# Stepwise mutation of an antibody Fv against a DUF2513 protein

The target was a bacterial DUF2513 domain-containing protein.

Target sequence: MKRDMDLIRAMVIALENSHLNGLPDVDKAEFNYHAQLLIEAGLAEGALAPAQRGIPTAALLWRLTWLGHDFADAIRNDTIWNSAKEKVIKPSASWTFGVLLDFLKLEIRRHIPGLE

Starting Fv, with heavy (HC) and light (LC) chains each numbered sequentially: VH: EVQLVESGGGLVQPGGSLRLSCAASGFTISDDYMNWVRQAPGKGLEWVGEIGDKDDGGTTHYAESVKGRFTISRDDSKNSLYLQMNSLKTEDTAVYYCARDPDSYRYGTDDELAKAPWGQGTTVTVSS VL: DIVMTQTPLSLSVTPGQPASISCKSSQSLRSWSGINYLNWVLQKPGQSPQRLIYEATNRDSGVPDRFSGSGSGTDFTLKISRVEAEDVGVYYCMQYYIDWTFGQGTKLEIK

The predicted pose of the binder on its target:
């Protein structure tokens, strides 16, 4: 299954607000796959049932980690998120989650007035 | 330019083994999900399996008909994909293709890297 | 497994006339952000398959504009506005939402 990074963003924001049920029309397999990605990236804590075809058969997310909250703070801004999609995710060069996080940290610094 | 070239096909007896190769050029093979597809004589296209990109950790998945007998691997130093076929059956007789489907949001529509060419295929014949 | 069903399985068309091929999936191929993970693939006689349409509606580079893809979710259509002799071959719909699955193929012939 292909990663849907806009869904990743929506899930992180919804989990921060403790309202994952506020995500309309999420397919079960799609939710479970992306929940696995959030746990693997260290953004969320939860539990996964055994996978079938690489997709967990069930997934529970109960909170963001500290890193997950930092990610939420960065990606909540549409300008920063669109910049990350255009400069890190969209280019043909391969990217890792760590590279994305480093970019987001730099973009936050550039957009905070008065921060040195 | 983006290209895929399959090789290693041939005649093999039932129960035998064969290793197919797919050489990639014009892109880095570990940046994309790579797939094997086969076509039996006079039949349609059948998915064989996939290997995930480097961000997915190279996770493999297989069609039920080949699971436990076929293994997909990648060699990044050679920019090549492999299909190891063991315990071959007459039903495995086909032309084998490697294929990619790059994410459109990553590469754009007019970029050479967004192309999804198929190779010419390599023929595997399993016969006694 | 996601099952892909094509209709018709064979199509005979007079040159210059339109053609339409239907593809139905056993489950939605539409992602949360609205991307439909469906391709149309053509295999001309004696050739390797080639992608024509990706994400249900987008033509690949070099594909003539007489080809158009439409649909969303579970129902998809490939249309050829005016069939030409070079369009002969077998057309497959293909899902890539979860692994890959091909339709049975539609053989297009010239009358």
């Amino acid at each position: 299954m292909k990663r849907d990074m806009d869904l990743i963003r929506a899930m992180v924001i919804a989990l921060e607000n403790s309202h994952l049920n506020g995500l309309p029309d999420v397919d079960k397999a799609e939710f479970n796959y992306h929940a696995q990605l959030l746990i693997e990236a260290g953004l969320a804590e939860g539990a996964l049932a055994p996978a079938q075809r690489g997709i967990p058969t069930a997934a529970l997310l109960w909170r963001l980690t500290w890193l997950g909250h930092d990610f939420a703070d960065a990606i909540r801004n549409d300008t920063i998120w669109n910049s990350a999609k255009e400069k890190v995710i969209k280019p043909s060069a391969s990217w890792t989650f760590g590279v994305l996080l480093d970019f987001l940290k730099l973009e936050i610094r550039r957009h905070i007035p008065g921060l040195e | 330019e983006v290209q895929l070239v399959e090789s290693g096909g041939g005649l093999v007896q039932p129960g035998g083994s064969l290793r197919l190769s797919c050489a990639a050029s014009g892109f880095t093979i570990s940046d994309d999900y790579m797939n094997w597809v086969r076509q039996a004589p006079g039949k349609g296209l059948e998915w064989v399996g996939e290997i995930g990109d480097k961000d997915d950790g190279g996770t493999t998945h297989y069609a039920e008909s080949v699971k436990g007998r076929f293994t997909i691997s990648r060699d990044d130093s050679k920019n090549s994909l492999y299909l190891q076929m063991n315990s071959l059956k007459t039903e495995d007789t086909a032309v084998y293709y490697c294929a990619r489907d790059p994410d459109s949001y990553r590469y754009g529509t007019d970029d050479e890297l967004a192309k999804a060419p198929w190779g010419q295929g390599t023929t595997v014949t399993v016969s006694s | 497994d996601i099952v892909m069903t094509q209709t018709p399985l064979s199509l005979s068309v007079t040159p210059g006339q339109p053609a339409s091929i239907s593809c139905k999936s056993s489950q939605s191929l539409r992602s949360w952000s609205g991307i439909n993970y469906l391709n149309w693939v053509l295999q001309k006689p004696g050739q390797s398959p080639q992608r024509l349409i990706y994400e249900a509606t987008n033509r690949d580079s070099g594909v003539p504009d007489r080809f158009s893809g439409s649909g969303s979710g579970t129902d998809f259509t490939l249309k050829i506005s005016r069939v030409e002799a070079e369009d002969v071959g077998v057309y497959y719909c293909m899902q890539y939402y979860i692994d890959w699955t091909f339709g049975q193929g539609t053989k297009l012939e010239i009358k």

Binding was never measured, and all structures and outcomes described here are computational predictions.

## 1. LC I98L

LC I98, in CDR-L3 of the starting design, lay against target M1 and I55. With LC I98L, binding was predicted to deteriorate, and the starting design remained the current lead. The variant could not be placed reliably on the target. Because the two side chains are isomers, the site was probably sensitive to shape as well as hydrophobicity.

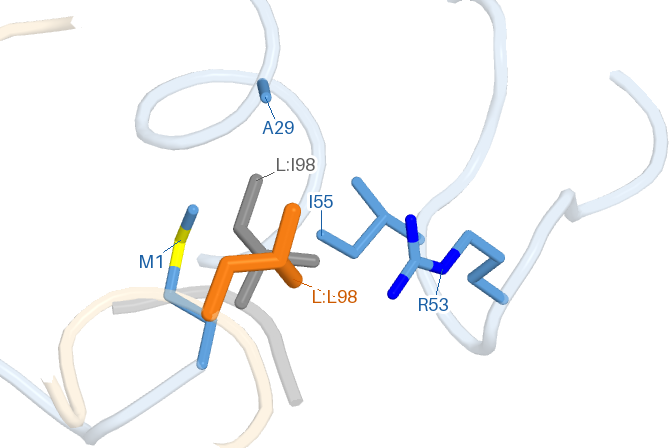
LC I98L is shown with the old side chain in gray, the new one in orange, and target M1, A29, R53 and I55 in blue. Only one of the repeated predictions is pictured each time, with dashes for its possible hydrogen bonds; the text goes by what most predictions agree on, which may be fewer bonds.

## 2. LC D99K

LC D99K reversed the charge of a CDR-L3 residue that formed a salt bridge with target R53. Per the model, it probably impaired recognition of the target, and it was dropped. No dependable binding geometry emerged, but a lysine facing an arginine would plausibly turn attraction into repulsion.

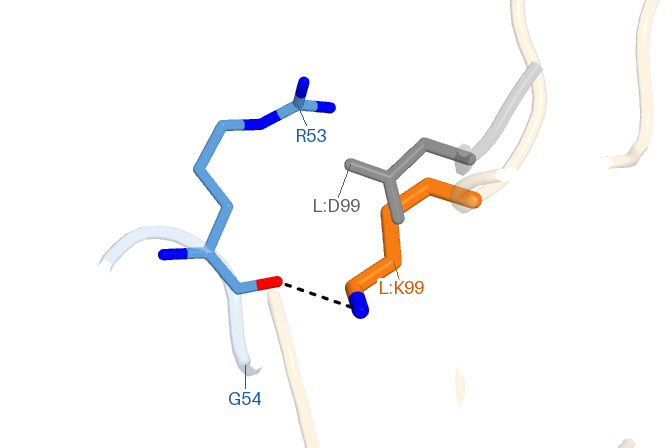
LC D99K is shown beside target R53 and G54.

## 3. HC D55L

HC D55L placed a hydrophobic side chain in CDR-H2, where the aspartate had formed a salt bridge with target R3. The predicted outcome was a gain of affinity, and the variant became the current lead. The leucine rested against target R3 and W95. Elsewhere, HC Y105 reached target K90 and LC Y97 gained a hydrogen bond to target D27, while LC S33 lost its backbone bond to target D4. Covering the tryptophan and the arginine's aliphatic stem may have outweighed the lost ion pair.

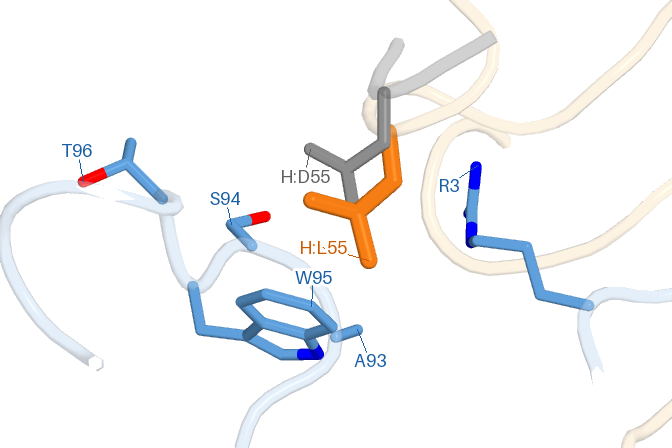
HC D55L is shown with target R3, S94 and W95.

## 4. LC I98F

LC I98F introduced an aromatic ring where isoleucine contacted target M1 and I55. Predicted binding deteriorated sharply versus the current lead, and isoleucine was retained. The model did not settle on a complex. Together with step 1, this suggested a snug site suited to a β-branched side chain, with little room for extra bulk.

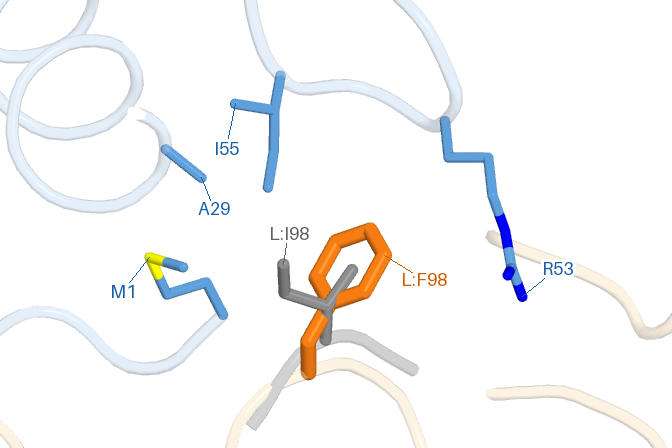
LC I98F is shown among target M1, A29, R53 and I55.

## 5. HC D56E + LC W32F

This step combined HC D56E + LC W32F. HC D56 only grazed target R3 and Y33. LC W32, in CDR-L1, covered target D6, L7, A10 and V26, and hydrogen-bonded to the target P24 backbone and, through its own backbone, to target E30. Per the model, the pair probably enhanced recognition, and both mutations were carried forward.

HC E56 formed a salt bridge with target R3, hydrogen-bonded to target Y33, and lay against that tyrosine and target L37. LC F32 gave up target A10 and P24 but kept its other contacts, while LC Y37 and Y96 closed onto target K2. The longer reach of glutamate was a likely benefit, although neither mutation was tested alone.

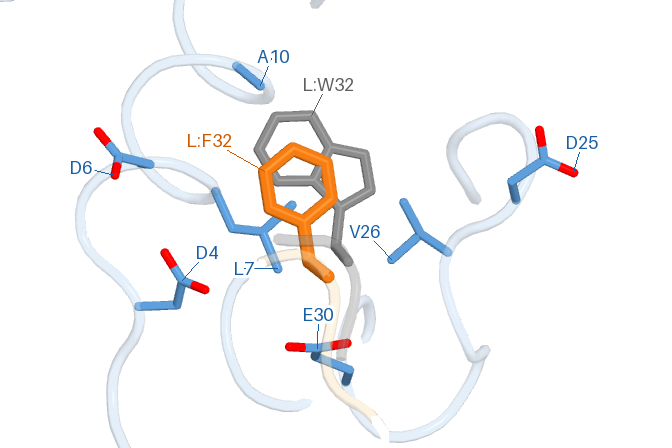
LC W32F is shown with target D6, L7, A10, V26 and E30.

## 6. HC Y105T + LC F32M

HC Y105T + LC F32M removed two rings, the first lying against target I89 and K90, the second against target D6, L7 and V26. The predicted outcome was a large loss of affinity, and neither mutation was kept. The complex was too uncertain to assign contacts. A short threonine and a flexible methionine probably replaced flat surfaces poorly, but their effects could not be separated.

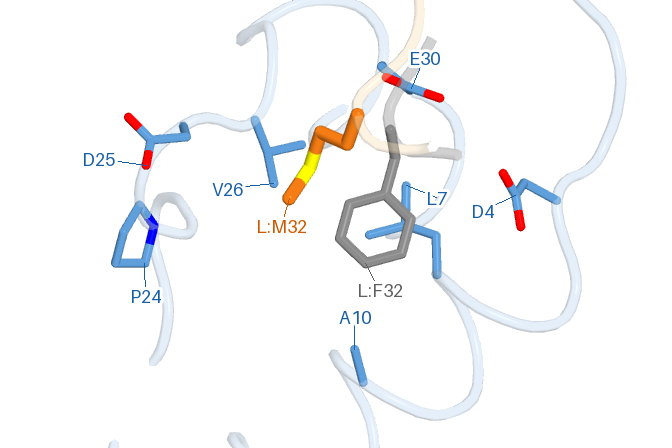
LC F32M is superimposed on the earlier design's pose near target L7, A10, V26 and E30.

## 7. HC R106S + LC S33K

Before HC R106S + LC S33K, the CDR-H3 arginine touched target K90 and S92 and sat near the like charge of target R3, while the CDR-L1 serine hydrogen-bonded to target D4. Modelled binding deteriorated versus the current lead, and the pair was discarded.

HC S106 made no lasting contact, and LC K33 leaned on target D4 without forming a hydrogen bond or salt bridge. The bridge from HC D53 to target R3 also disappeared. Lysine may have been too long to pair with target D4, though either mutation could have contributed.

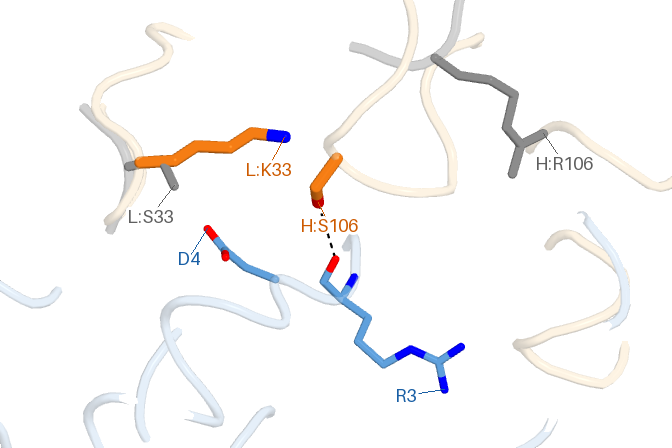
HC R106S + LC S33K is shown near target R3 and D4, with the old binder superimposed on the new pose.

## 8. HC D53Y

HC D53Y replaced a CDR-H2 aspartate that formed a salt bridge with target R3. Per the model, it probably left recognition intact, and the current lead was unchanged. The tyrosine only brushed target K2 and R3, and HC L55 lost contact with target R3 and W95. New hydrogen bonds from framework residue HC H61 to the backbone of target R53 and G54 may have compensated.

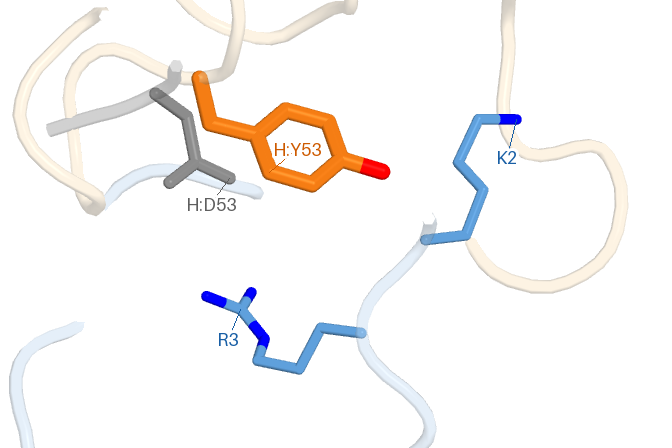
HC D53Y is shown beside target K2 and R3.

## 9. LC Y96Q

LC Y96Q removed a CDR-L3 ring that rested on target K2. No change in affinity was predicted, and the mutation was not adopted. Glutamine made no persistent contact, and HC D101 lost its backbone hydrogen bond to target K2. Both lost interactions therefore appeared dispensable.

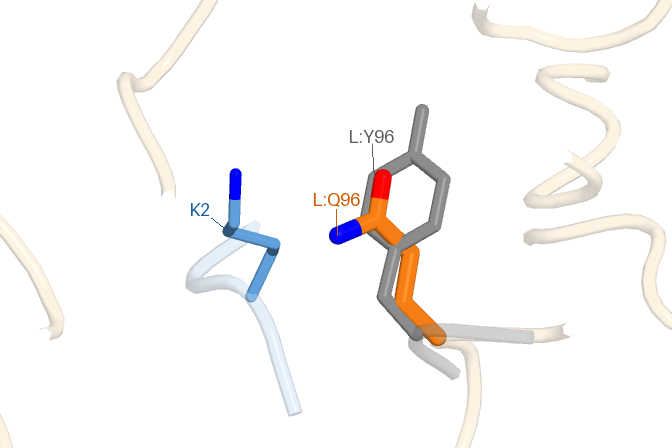
LC Y96Q is shown next to target K2.

## 10. LC S31T

LC S31T added a methyl group to a CDR-L1 residue at the fringe of target D4 and E30. Predicted binding held steady versus the current lead, which stayed in place. Threonine made the same glancing contacts, and neighboring LC F32 reached target A10. The position was probably too loosely engaged for so small a change to matter.

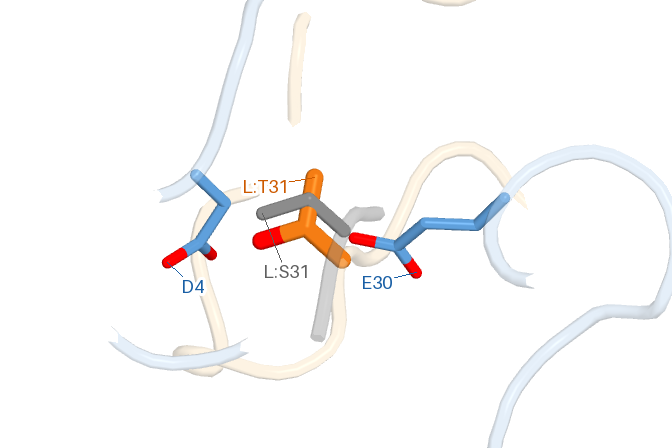
LC S31T is shown with target D4 and E30.

## 11. HC Y33F + HC D101K

HC Y33F + HC D101K altered two contacts with the target's N terminus. HC Y33, in CDR-H1, hydrogen-bonded to the target M1 backbone, and HC D101, in CDR-H3, held target K2 by a salt bridge and a backbone hydrogen bond. Per the model, the pair probably impaired recognition, and it was rejected.

HC F33 lay against target M1 and K2 without the hydrogen bond, and HC K101 scarcely reached either. HC D53 also lost its bridge to target R3. The missing hydroxyl, a positive charge near target K2, or both could explain the decline.

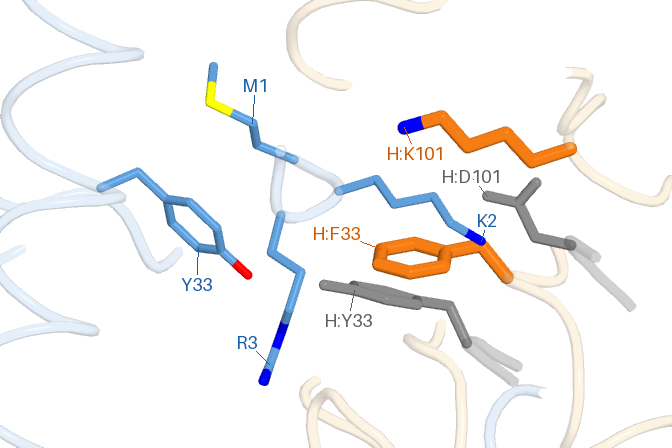
HC Y33F + HC D101K is shown with target M1, K2, R3 and Y33.

## 12. HC R106G

HC R106G removed the side chain that contacted target K90 and S92 and lay close to target R3. The predicted outcome was unchanged affinity, and the current lead was retained. Glycine only skimmed target P91, and HC Y105 lost contact with target K90. Relief of charge repulsion may have balanced the lost packing. This tolerance pointed indirectly to LC S33K as the likelier liability in step 7.

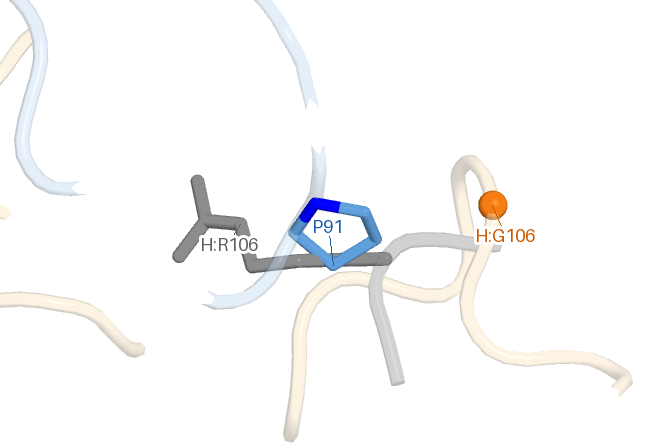
HC R106G is shown near target P91, with the old binder superimposed on the new pose.

## 13. HC D101E + LC S31T

HC D101E + LC S31T lengthened the acid paired with target K2 and again enlarged the serine bordering target D4 and E30. Computed binding held steady, and neither mutation was carried forward. HC E101 kept the backbone hydrogen bond but lost the salt bridge, while LC T31 remained peripheral. The bridge thus seemed nonessential, and its loss alone was unlikely to explain step 11.

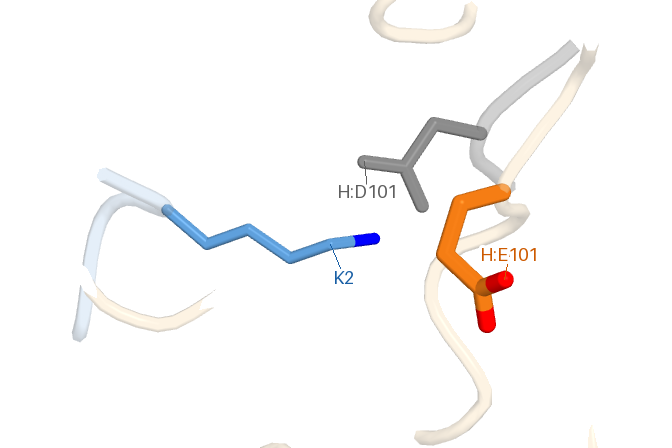
HC D101E is shown beside target K2.

## 14. LC F32N

LC F32N substituted a small amide for the ring covering target D6, L7 and V26. Per the model, it probably impaired recognition severely, and phenylalanine was kept. No trustworthy complex was obtained. This single mutation suggested that the patch around target L7 and V26 needed a broad nonpolar partner, which both tryptophan and phenylalanine had supplied.

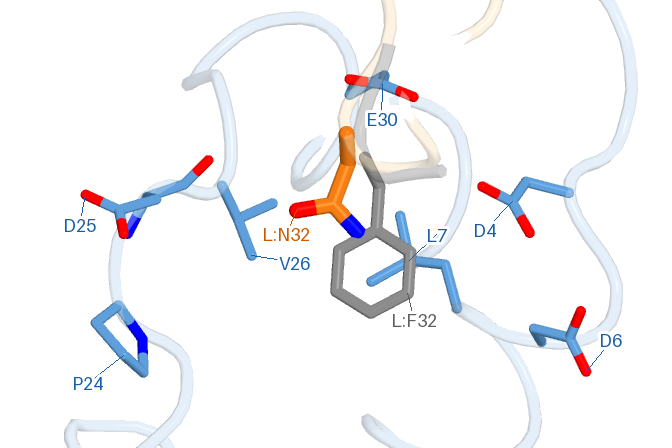
LC F32N is shown with target D6, L7, V26 and E30.

## 15. HC R106K

HC R106K preserved the charge of the residue lying against target K90 and S92. The prediction was no change in affinity, and the current lead stood. Lysine lost that packing and remained near the like charge of target R3, while HC K54 gained a hydrogen bond to target S94. As in step 12, the arginine seemed to offer little net benefit.

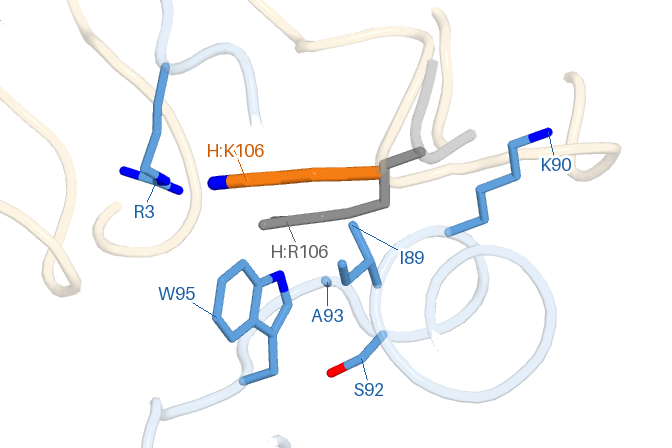
HC R106K is shown with target R3, K90 and S92.

## 16. LC F32K + LC I98L

LC F32K + LC I98L changed the residues facing target D6, L7 and V26 and target M1 and I55, respectively. Predicted binding deteriorated greatly versus the current lead, and the pair was dropped. The variant's position on the target was unresolved. LC I98L had been unfavorable alone, and a charge on the nonpolar patch probably added to the penalty.

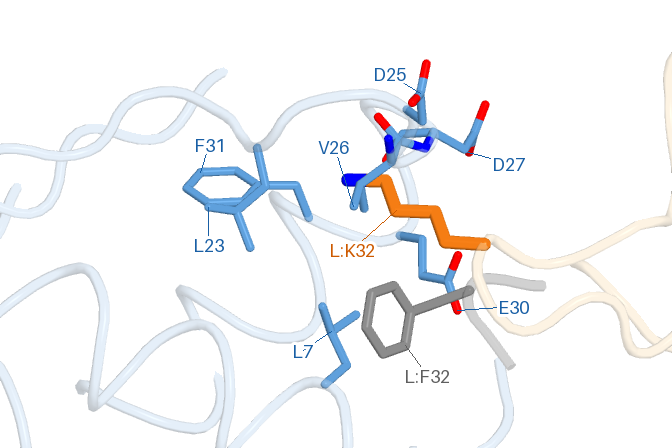
LC F32K is superimposed on the earlier design's pose near target L7, V26, D27 and E30.

## 17. HC G52K + HC T109R

HC G52K + HC T109R placed long basic side chains in CDR-H2 and CDR-H3, at positions with no stable target contact. Per the model, the pair probably enhanced recognition substantially, and it became the current lead.

HC K52 hydrogen-bonded to the target M1 backbone and to target Y33, also lying against that tyrosine, whereas HC R109 remained unengaged. HC Y33 gained contact with target K2 and a hydrogen bond to the target R3 backbone, and HC H61 bonded to the target R53 backbone. LC Y97 lost its bond to target D27. The lysine plausibly filled space left empty by glycine, but an indirect contribution from HC R109 could not be excluded.

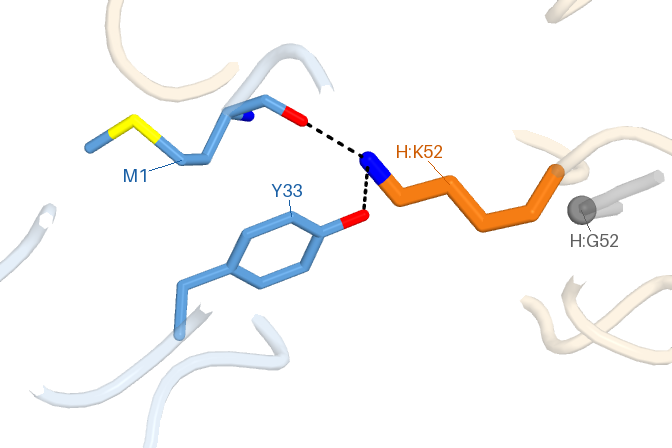
HC G52K is shown with target M1 and Y33.

## Final design and predicted preferences

The best design came from step 17 and carried HC G52K + HC D55L + HC D56E + HC T109R + LC W32F. It was predicted to bind far better than the starting Fv, with a confidently modelled interface.

Final sequence: VH: EVQLVESGGGLVQPGGSLRLSCAASGFTISDDYMNWVRQAPGKGLEWVGEIKDKLEGGTTHYAESVKGRFTISRDDSKNSLYLQMNSLKTEDTAVYYCARDPDSYRYGRDDELAKAPWGQGTTVTVSS VL: DIVMTQTPLSLSVTPGQPASISCKSSQSLRSFSGINYLNWVLQKPGQSPQRLIYEATNRDSGVPDRFSGSGSGTDFTLKISRVEAEDVGVYYCMQYYIDWTFGQGTKLEIK

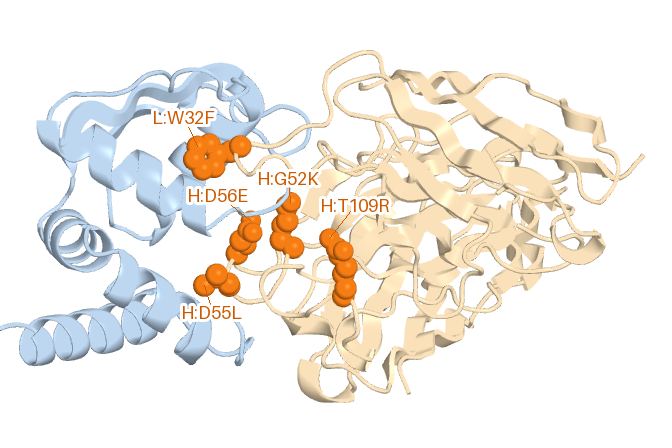
The final complex is shown with the target in pale blue, the binder in pale orange, and side chains differing from the start as orange spheres.

The predictions favored a binder that surrounded target M1, K2 and R3 and covered the nearby nonpolar surfaces. The clearest preferences were an aromatic ring at LC 32, over target L7 and V26, and isoleucine at LC 98, against target M1 and I55. In CDR-H2, leucine was favored over aspartate at HC 55, beside target R3 and W95. Long polar side chains reaching target Y33, lysine at HC 52 and glutamate at HC 56, were also favored, although each was tested only as part of a pair. Acidic LC D99 suited the region around target R53.

The predictions argued against a small polar residue at LC 32, altered branching or added bulk at LC 98, and a positive charge at LC 99. Paired mutations gave weaker grounds for keeping LC S33, HC Y33 and HC Y105, and for avoiding lysine at HC 101 and methionine or lysine at LC 32. HC 53, HC 106, LC 31 and LC 96 tolerated the single substitutions tried, without predicted gain.